Q: How does a small protein grip a mostly helical surface where aliphatic and aromatic side chains lie among charged ones? It has to cover the greasy parts without stranding a charge away from water. The target is a histidine kinase from Spirochaetota, possibly just one domain of it.

Target sequence: MNSSAQSCVLIVEDEDSIRLTLRDYLKNKGYNVIVASDGVGAIKQLLDNDVALIVSDYRMDTLGGDYWIRFLKEYCRDKRVIITSGFLKPEFPIPFPVLYKPFDYSELERMIAEALRGNGVGQ

Starting minibinder: SSNSNLTPSDRVLIEFLQAASRDMRKLRRKAESEEGVDEEDLEELERRVRRLVEEFREEFAKKGGDPDMADFIEKMILEMVRDLKEEMRRLMQ

A model of the two together, with the target as the first chain:
């Protein structure tokens, strides 16, 4: 079993149907996927697992938005991050790659694949 | 323990975040209800969360938690409470 093929992707999305559908889509593509529905759940997953890549909705009811972005900046420097957002121009600059809604799951999957292949290890 | 890599200080942090988030969600649900919220509700939320912060910092330090993370988490949570109180005050007007 190849450990790089088991690189863990954390999906953070508060809408149940989107979260579970995206999880299943990516699992069917061969990714190792774990999920959380808000920032607290995401932090628990990050502490409990060796996460390589975080794909997170920007706006969440619990520990979302700018608070979540600040956490990611400070404590996830060694991880890749992709933010999904419905905002065309957020009030706060997002210091991570952003994929704007609406997007095809295949578009997100291509970004995930590029991030995991990456030009080496995270910073 | 179980199939978890959580350290004792990680568990303290997660329990604190869960409790603080629950209190903030409870206030939001009350604000959306027919009863609504008043200034005492907002002050009670802050008092409860500040007690949670005090307990968190003590227990987190006892379990070897990183003091810089404790500082960051406390600041973030108290900002969230402040912002929630301001949001609710605007809705009360």
């Amino acid at each position: 079993m190849n450990s790089s093929a088991q690189s863990c992707v954390l999906i953070v999305e508060d809408e149940d149907s989107i979260r579970l559908t995206l999880r299943d889509y990516l699992k069917n593509k061969g990714y190792n996927v774990i999920v959380a529905s808000d920032g607290v759940g995401a932090i628990k997953q990050l502490l409990d697992n060796d996460v390589a890549l975080i794909v997170s909705d920007y706006r969440m009811d619990t520990l979302g938005g700018d608070y979540w972005i600040r956490f990611l900046k400070e404590y996830c420097r060694d991880k890749r991050v992709i933010i999904t957002s419905g905002f065309l121009k957020p009030e706060f600059p997002i210091p991570f790659p952003v994929l704007y809604k609406p997007f095809d799951y295949s578009e997100l999957e291509r970004m995930i694949a590029e991030a995991l292949r990456g030009n080496g290890v995270g910073q | 323990s179980s199939n978890s890599n959580l350290t004792p200080s990680d568990r303290v942090l997660i329990e604190f975040l869960q409790a603080a988030s629950r209190d903030m969600r409870k206030l939001r649900r009350k604000a959306e209800s027919e009863e609504g919220v008043d200034e005492e509700d907002l002050e009670e939320l802050e008092r409860r969360v500040r007690r949670l912060v005090e307990e968190f910092r003590e227990e987190f330090a006892k379990k070897g938690g990183d003091p810089d993370m404790a500082d960051f988490i406390e600041k973030m949570i108290l900002e969230m409470v402040r912002d929630l109180k301001e949001e609710m005050r605007r809705l009360m007007q």

A: The binder's first helix and the loop before it face the target's Val40, Ile43, Lys44, Leu47 and Asp48. Its third helix faces the target's Leu63, Tyr67, Arg70, Phe71, Glu74 and Tyr75. The structures and the effect of every substitution are computed, not measured. Each trial alters the binder and is compared with the best design so far.

Q: With asparagine in place of Met69, is the binder predicted to bind more or less avidly?

A: Far less avidly. Met69, in the third helix, rests against the target's Tyr75, and the variant has no reliable modelled placement. A short, polar amide is probably a poor cover for that ring.

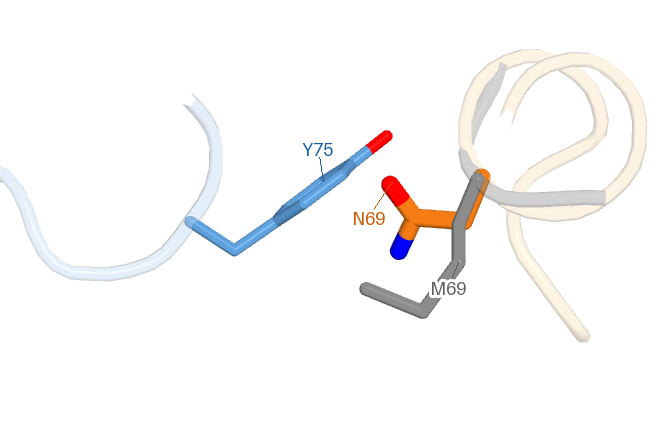
Asparagine in place of Met69, overlaid on the earlier pose by the target's Tyr75, with the old side chain gray, the new orange and target residues blue. Only one of the repeated predictions is pictured each time, with dashes for its possible hydrogen bonds; a bond that most other predictions lack is treated as absent in the text.

Q: Would methionine in place of Ile14 be worth keeping?

A: No, predicted binding declines. This first-helix position still meets the target's Ile43, Lys44 and Leu47 and now reaches Val40, but the binder's Ser4 loses its hydrogen bond to the target's Asp48. Extra reach may not make up for isoleucine's more rigid fit.

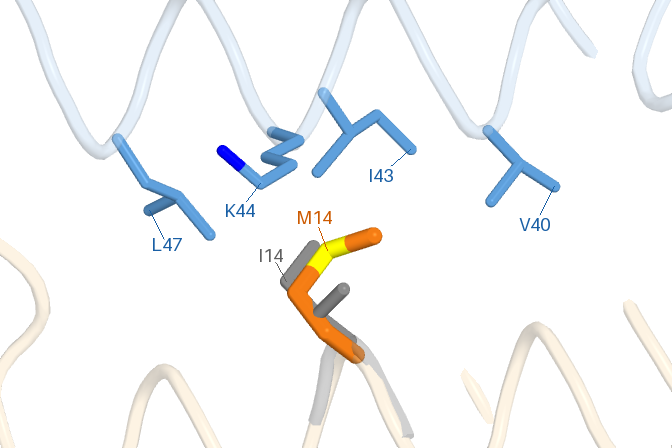
Methionine in place of Ile14, with the target's Val40, Ile43, Lys44 and Leu47.

Q: How does valine in place of Met80 affect affinity?

A: Predicted affinity falls steeply, and the model cannot settle on a complex. Met80 extends from the third helix to the target's Leu63 and Tyr67, a gap valine is probably too short to span.

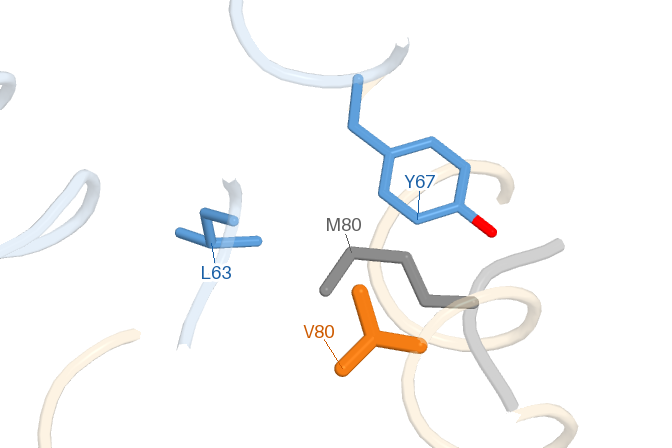
Valine in place of Met80, with the target's Leu63 and Tyr67.

Q: Is isoleucine in place of Leu17 a gain-of-affinity substitution?

A: No, it reduces predicted affinity. Both isomers reach from the first helix to the target's Val40 and Ile43, but the binder's Ile14 loses touch with that Ile43. Branching nearer the backbone may disturb the neighboring packing.

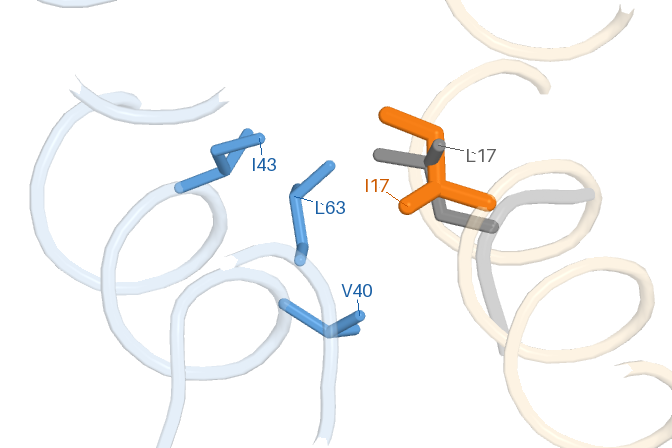
Isoleucine in place of Leu17, with the target's Val40, Ile43 and Leu63.

Q: With valine in place of Phe72, would the complex be more or less stable?

A: Much less stable in the prediction, with no dependable docking. Phe72, on the third helix, spreads across the target's Arg70, Phe71, Glu74 and Tyr75. Valine is also hydrophobic but presumably covers too little of that surface.

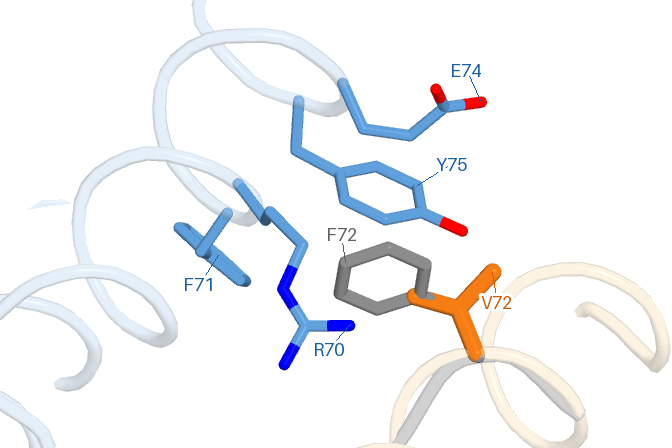
Valine in place of Phe72, overlaid on the earlier pose by the target's Arg70, Phe71, Glu74 and Tyr75.

Q: Does valine in place of Leu17 weaken or strengthen binding?

A: It weakens predicted binding. The shorter side chain keeps the target's Val40 but no longer reaches Ile43, which suggests that length matters here along with shape.

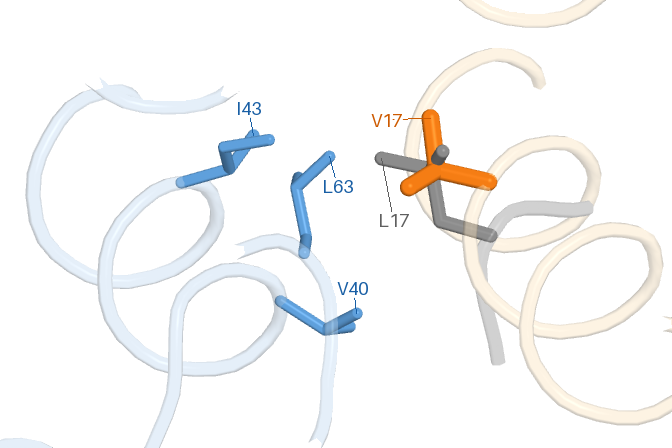
Valine in place of Leu17, with the target's Val40, Ile43 and Leu63.

Q: With threonine in place of Asp38 and methionine in place of Ile73, is binding more or less avid?

A: More avid, as predicted, so both are carried forward. Binder position 38, in a loop, has no lasting target contact either way, and position 73, in the third helix, meets the target's Phe71 before and after. Methionine may mold better to the ring, but neither substitution can be credited alone.

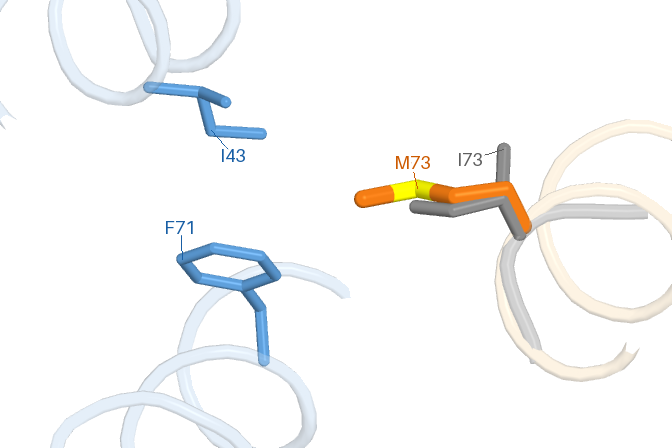
Methionine in place of Ile73, with the target's Ile43 and Phe71.

Q: Would aspartate in place of Ser2 be worth adopting?

A: Not especially; predicted binding barely changes, so serine stays. Neither residue in this terminal loop holds on to the target. The hydrogen bond from the binder's Ser4 to the target's Asp48 disappears, suggesting it contributes little.

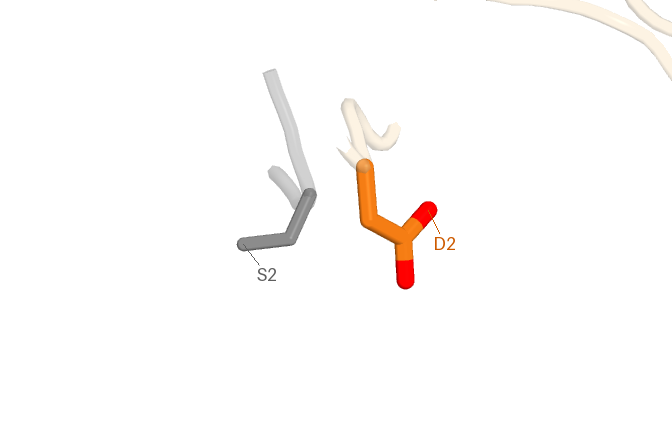
Aspartate in place of Ser2, with no target residue near enough to draw.

Q: What does leucine in place of Met76 do to affinity?

A: Predicted affinity increases, and leucine is kept. Methionine at this third-helix position touches the target's Leu63 and Tyr67, while leucine keeps only Tyr67. The contacts don't explain the gain, though leucine favors helices and has less flexibility to lose on binding.

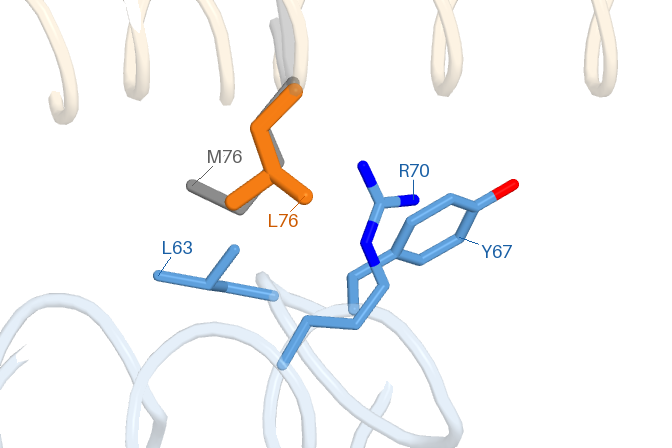
Leucine in place of Met76, with the target's Leu63, Tyr67 and Arg70.

Q: Do proline in place of Leu17 and aspartate in place of Phe72 bring a gain in affinity?

A: No, predicted affinity drops sharply, and no credible complex emerges. Proline could kink the helix facing the target's Val40 and Ile43, while aspartate brings a negative charge near the target's Glu74 and aromatic rings. Either might be enough.

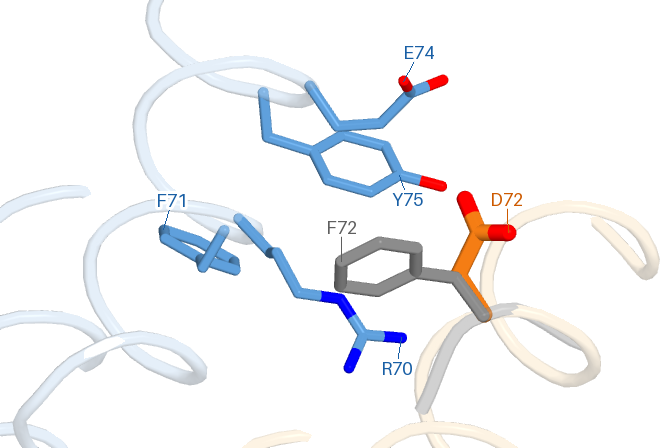
Aspartate in place of Phe72, overlaid on the earlier pose by the target's Arg70, Phe71, Glu74 and Tyr75.

Q: Would threonine in place of Ser21 make the complex more or less stable?

A: More stable in the model, and it joins the best design so far. Serine, in the first helix, only grazes the target's Val40 and Thr62, whereas threonine sits against Thr62. Its added methyl group probably fills a small gap.

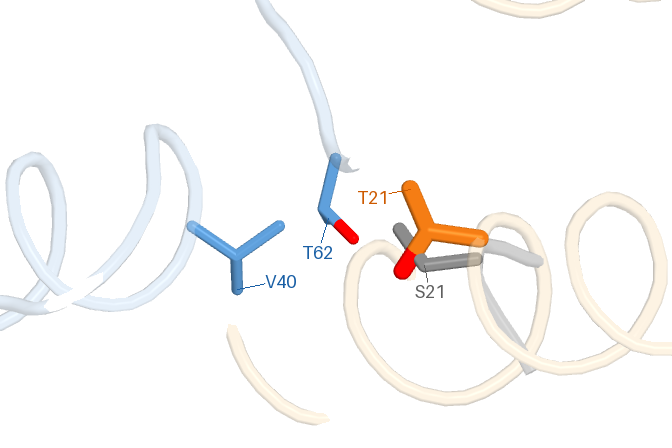
Threonine in place of Ser21, with the target's Val40 and Thr62.

Q: Does glutamine in place of Leu17 weaken or strengthen binding?

A: It greatly weakens predicted binding, leaving the binder's position uncertain. The target's Val40 and Ile43 suit leucine's hydrocarbon but have no side-chain groups to hydrogen-bond with an amide, a likely reason for the loss.

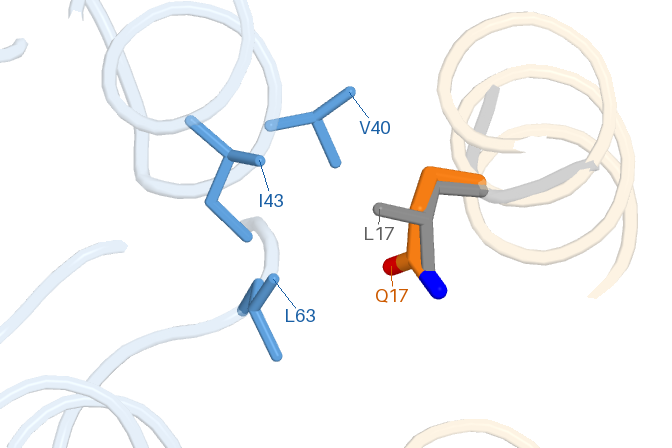
Glutamine in place of Leu17, overlaid on the earlier pose by the target's Val40, Ile43 and Leu63.

Q: With serine in place of Thr21 and glutamate in place of Asp23, does the binder hold more or less avidly?

A: Less avidly, by prediction. Serine again only brushes the target's Val40 and Thr62, and binder position 23, also in the first helix, makes no persistent contact. This fits the earlier gain from threonine, though glutamate may contribute.

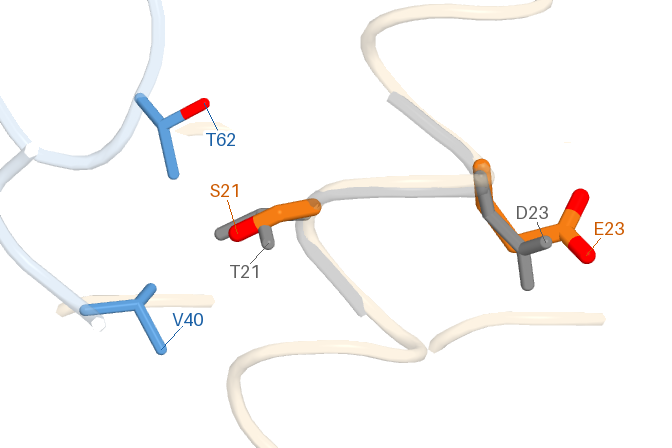
Serine in place of Thr21 and glutamate in place of Asp23, with the target's Val40 and Thr62.

Q: Would isoleucine in place of Glu79 be worth keeping?

A: No, predicted binding declines severely, with no trustworthy arrangement of the chains. Glu79, in the third helix, forms a salt bridge with the target's Arg70. Isoleucine cannot, and probably leaves that charge without a partner.

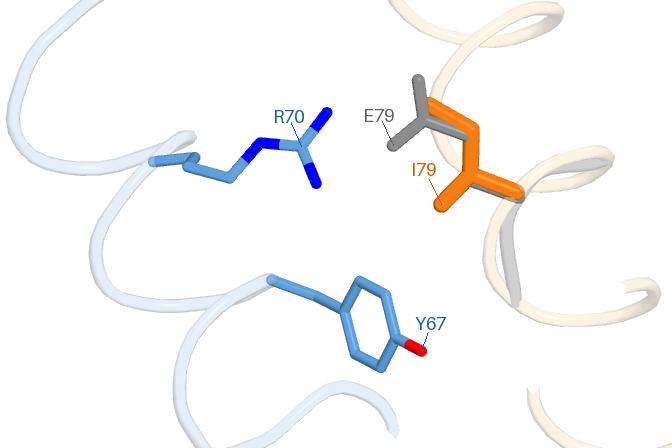
Isoleucine in place of Glu79, overlaid on the earlier pose by the target's Tyr67 and Arg70.

Q: How does lysine in place of Met69 affect affinity?

A: Predicted affinity decreases greatly. Lysine keeps methionine's packing and backbone hydrogen bond with the target's Tyr75, although the binder's Asp68 loses its own backbone bond there. The binder's Thr21, Met73 and Met80 even gain contacts with the target's Val40, Tyr75 and Thr62, respectively. The contacts hardly explain so large a loss; partly burying a charge may be costly.

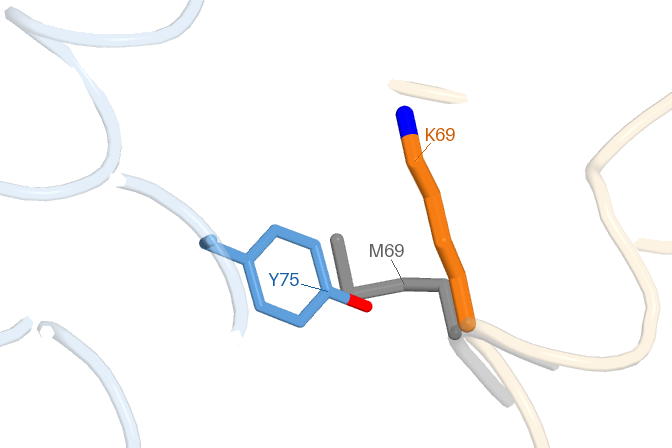
Lysine in place of Met69, with the target's Tyr75.

Q: Do alanine in place of Leu13 and arginine in place of Glu79 raise affinity?

A: No, they greatly reduce predicted affinity, and the docking becomes unreliable. Leu13, in the first helix, only skims the target's Leu47. Arginine turns the salt bridge with the target's Arg70 into a likely repulsion, but alanine's share is unknown.

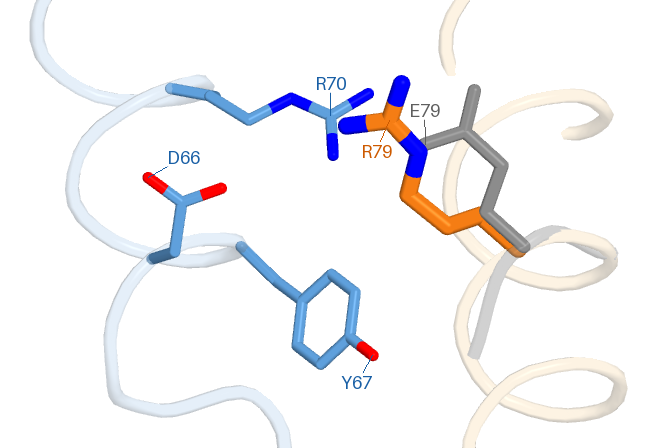
Arginine in place of Glu79, overlaid on the earlier pose by the target's Asp66, Tyr67 and Arg70.

Q: With arginine in place of Leu76 and leucine in place of Glu79, would the complex be more or less stable?

A: Far less stable, the model predicts, and it finds no convincing fit. A charge replaces the hydrophobic contact with the target's Tyr67 just as the target's Arg70 loses its acidic partner. The effects cannot be separated.

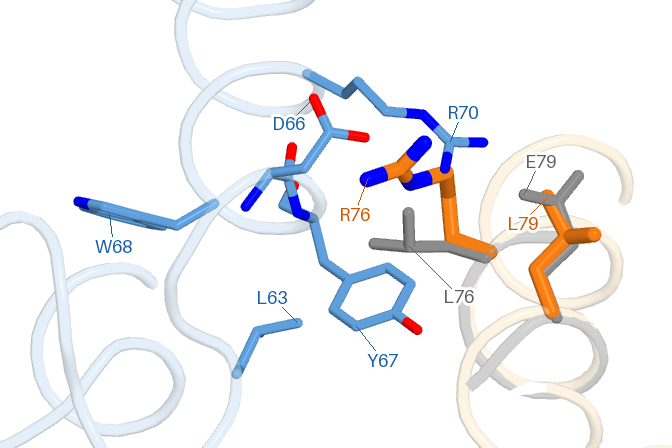
Arginine in place of Leu76 and leucine in place of Glu79, overlaid on the earlier pose by the target's Leu63, Tyr67 and Arg70.

Q: Do isoleucine in place of Leu76 and asparagine in place of Glu79 weaken or strengthen binding?

A: They weaken predicted binding greatly, with no well-defined complex. Asparagine is polar but uncharged, so it cannot form the salt bridge with the target's Arg70. Isoleucine may also fit the target's Tyr67 poorly.

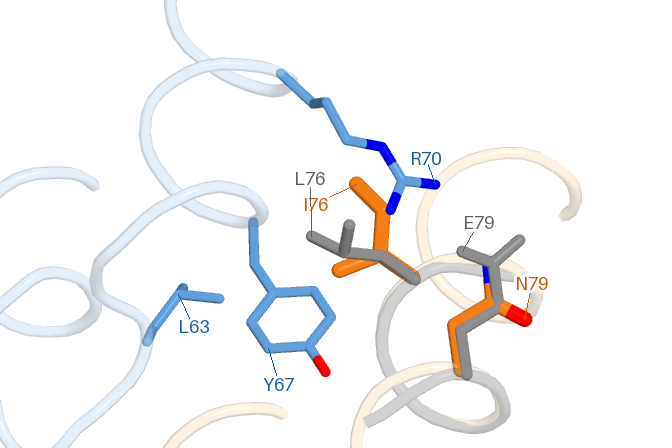
Isoleucine in place of Leu76 and asparagine in place of Glu79, overlaid on the earlier pose by the target's Leu63, Tyr67 and Arg70.

Q: With tyrosine in place of Leu17 and isoleucine in place of Met69, is binding more or less avid?

A: Far less avid in the prediction, and the binder finds no secure placement. Tyrosine may crowd the target's Val40 and Ile43, and isoleucine may lack methionine's reach toward the target's Tyr75. This trial cannot apportion the loss.

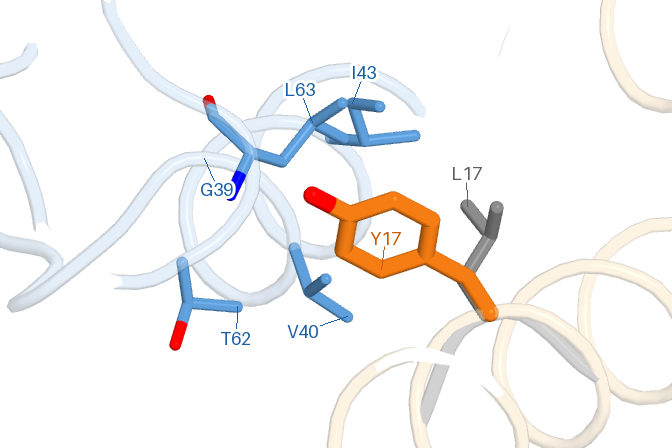
Tyrosine in place of Leu17, overlaid on the earlier pose by the target's Val40, Ile43, Thr62 and Leu63.

Q: Which design comes out best overall?

A: The one carrying Thr21, Thr38, Met73 and Leu76. It is predicted to bind far better than the start, with a confidently modelled interface.

Final design: SSNSNLTPSDRVLIEFLQAATRDMRKLRRKAESEEGVTEEDLEELERRVRRLVEEFREEFAKKGGDPDMADFMEKLILEMVRDLKEEMRRLMQ

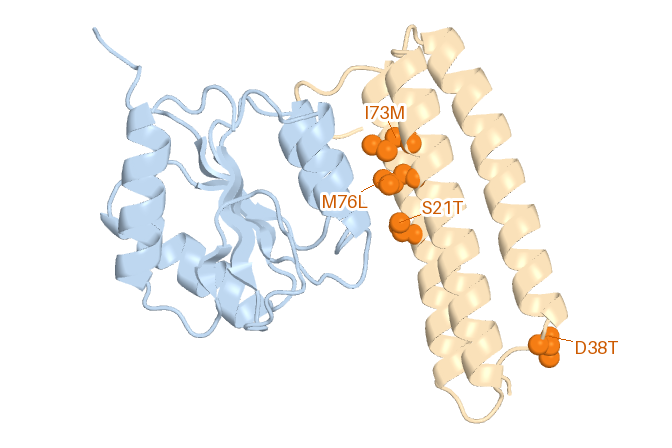
The whole final complex, with the target pale blue, the binder pale orange and side chains that differ from the start as orange spheres.

Q: What does this target want from a binder?

A: The predictions favor closely fitted hydrophobic side chains on two helices. On the first, that means Ile14 against the target's Ile43, Lys44 and Leu47, Leu17 against its Val40 and Ile43, and Thr21 against its Thr62. On the third, they favor long, uncharged Met69 on the target's Tyr75, broad Phe72 across its Phe71, Glu74 and Tyr75, Leu76 on its Tyr67, and long Met80 reaching its Leu63 and Tyr67. Binder Met73 meets the target's Phe71, though its benefit is seen only together with Thr38.

Among polar contacts, they favor the binder's acidic Glu79 opposite the target's Arg70. The final model also has hydrogen bonds from binder Asn5, Arg25, Asp68 and Asp83 to target Asp48, Thr62, Tyr75 and Tyr67, respectively, though no trial tests those binder residues.

The predictions disfavor shrinking binder positions 72 or 80, putting polar or charged side chains at 17 or 69, branching near the backbone at 17, and removing the acid at 79. In these models, the fit of a side chain appears to matter more than how many residues it touches.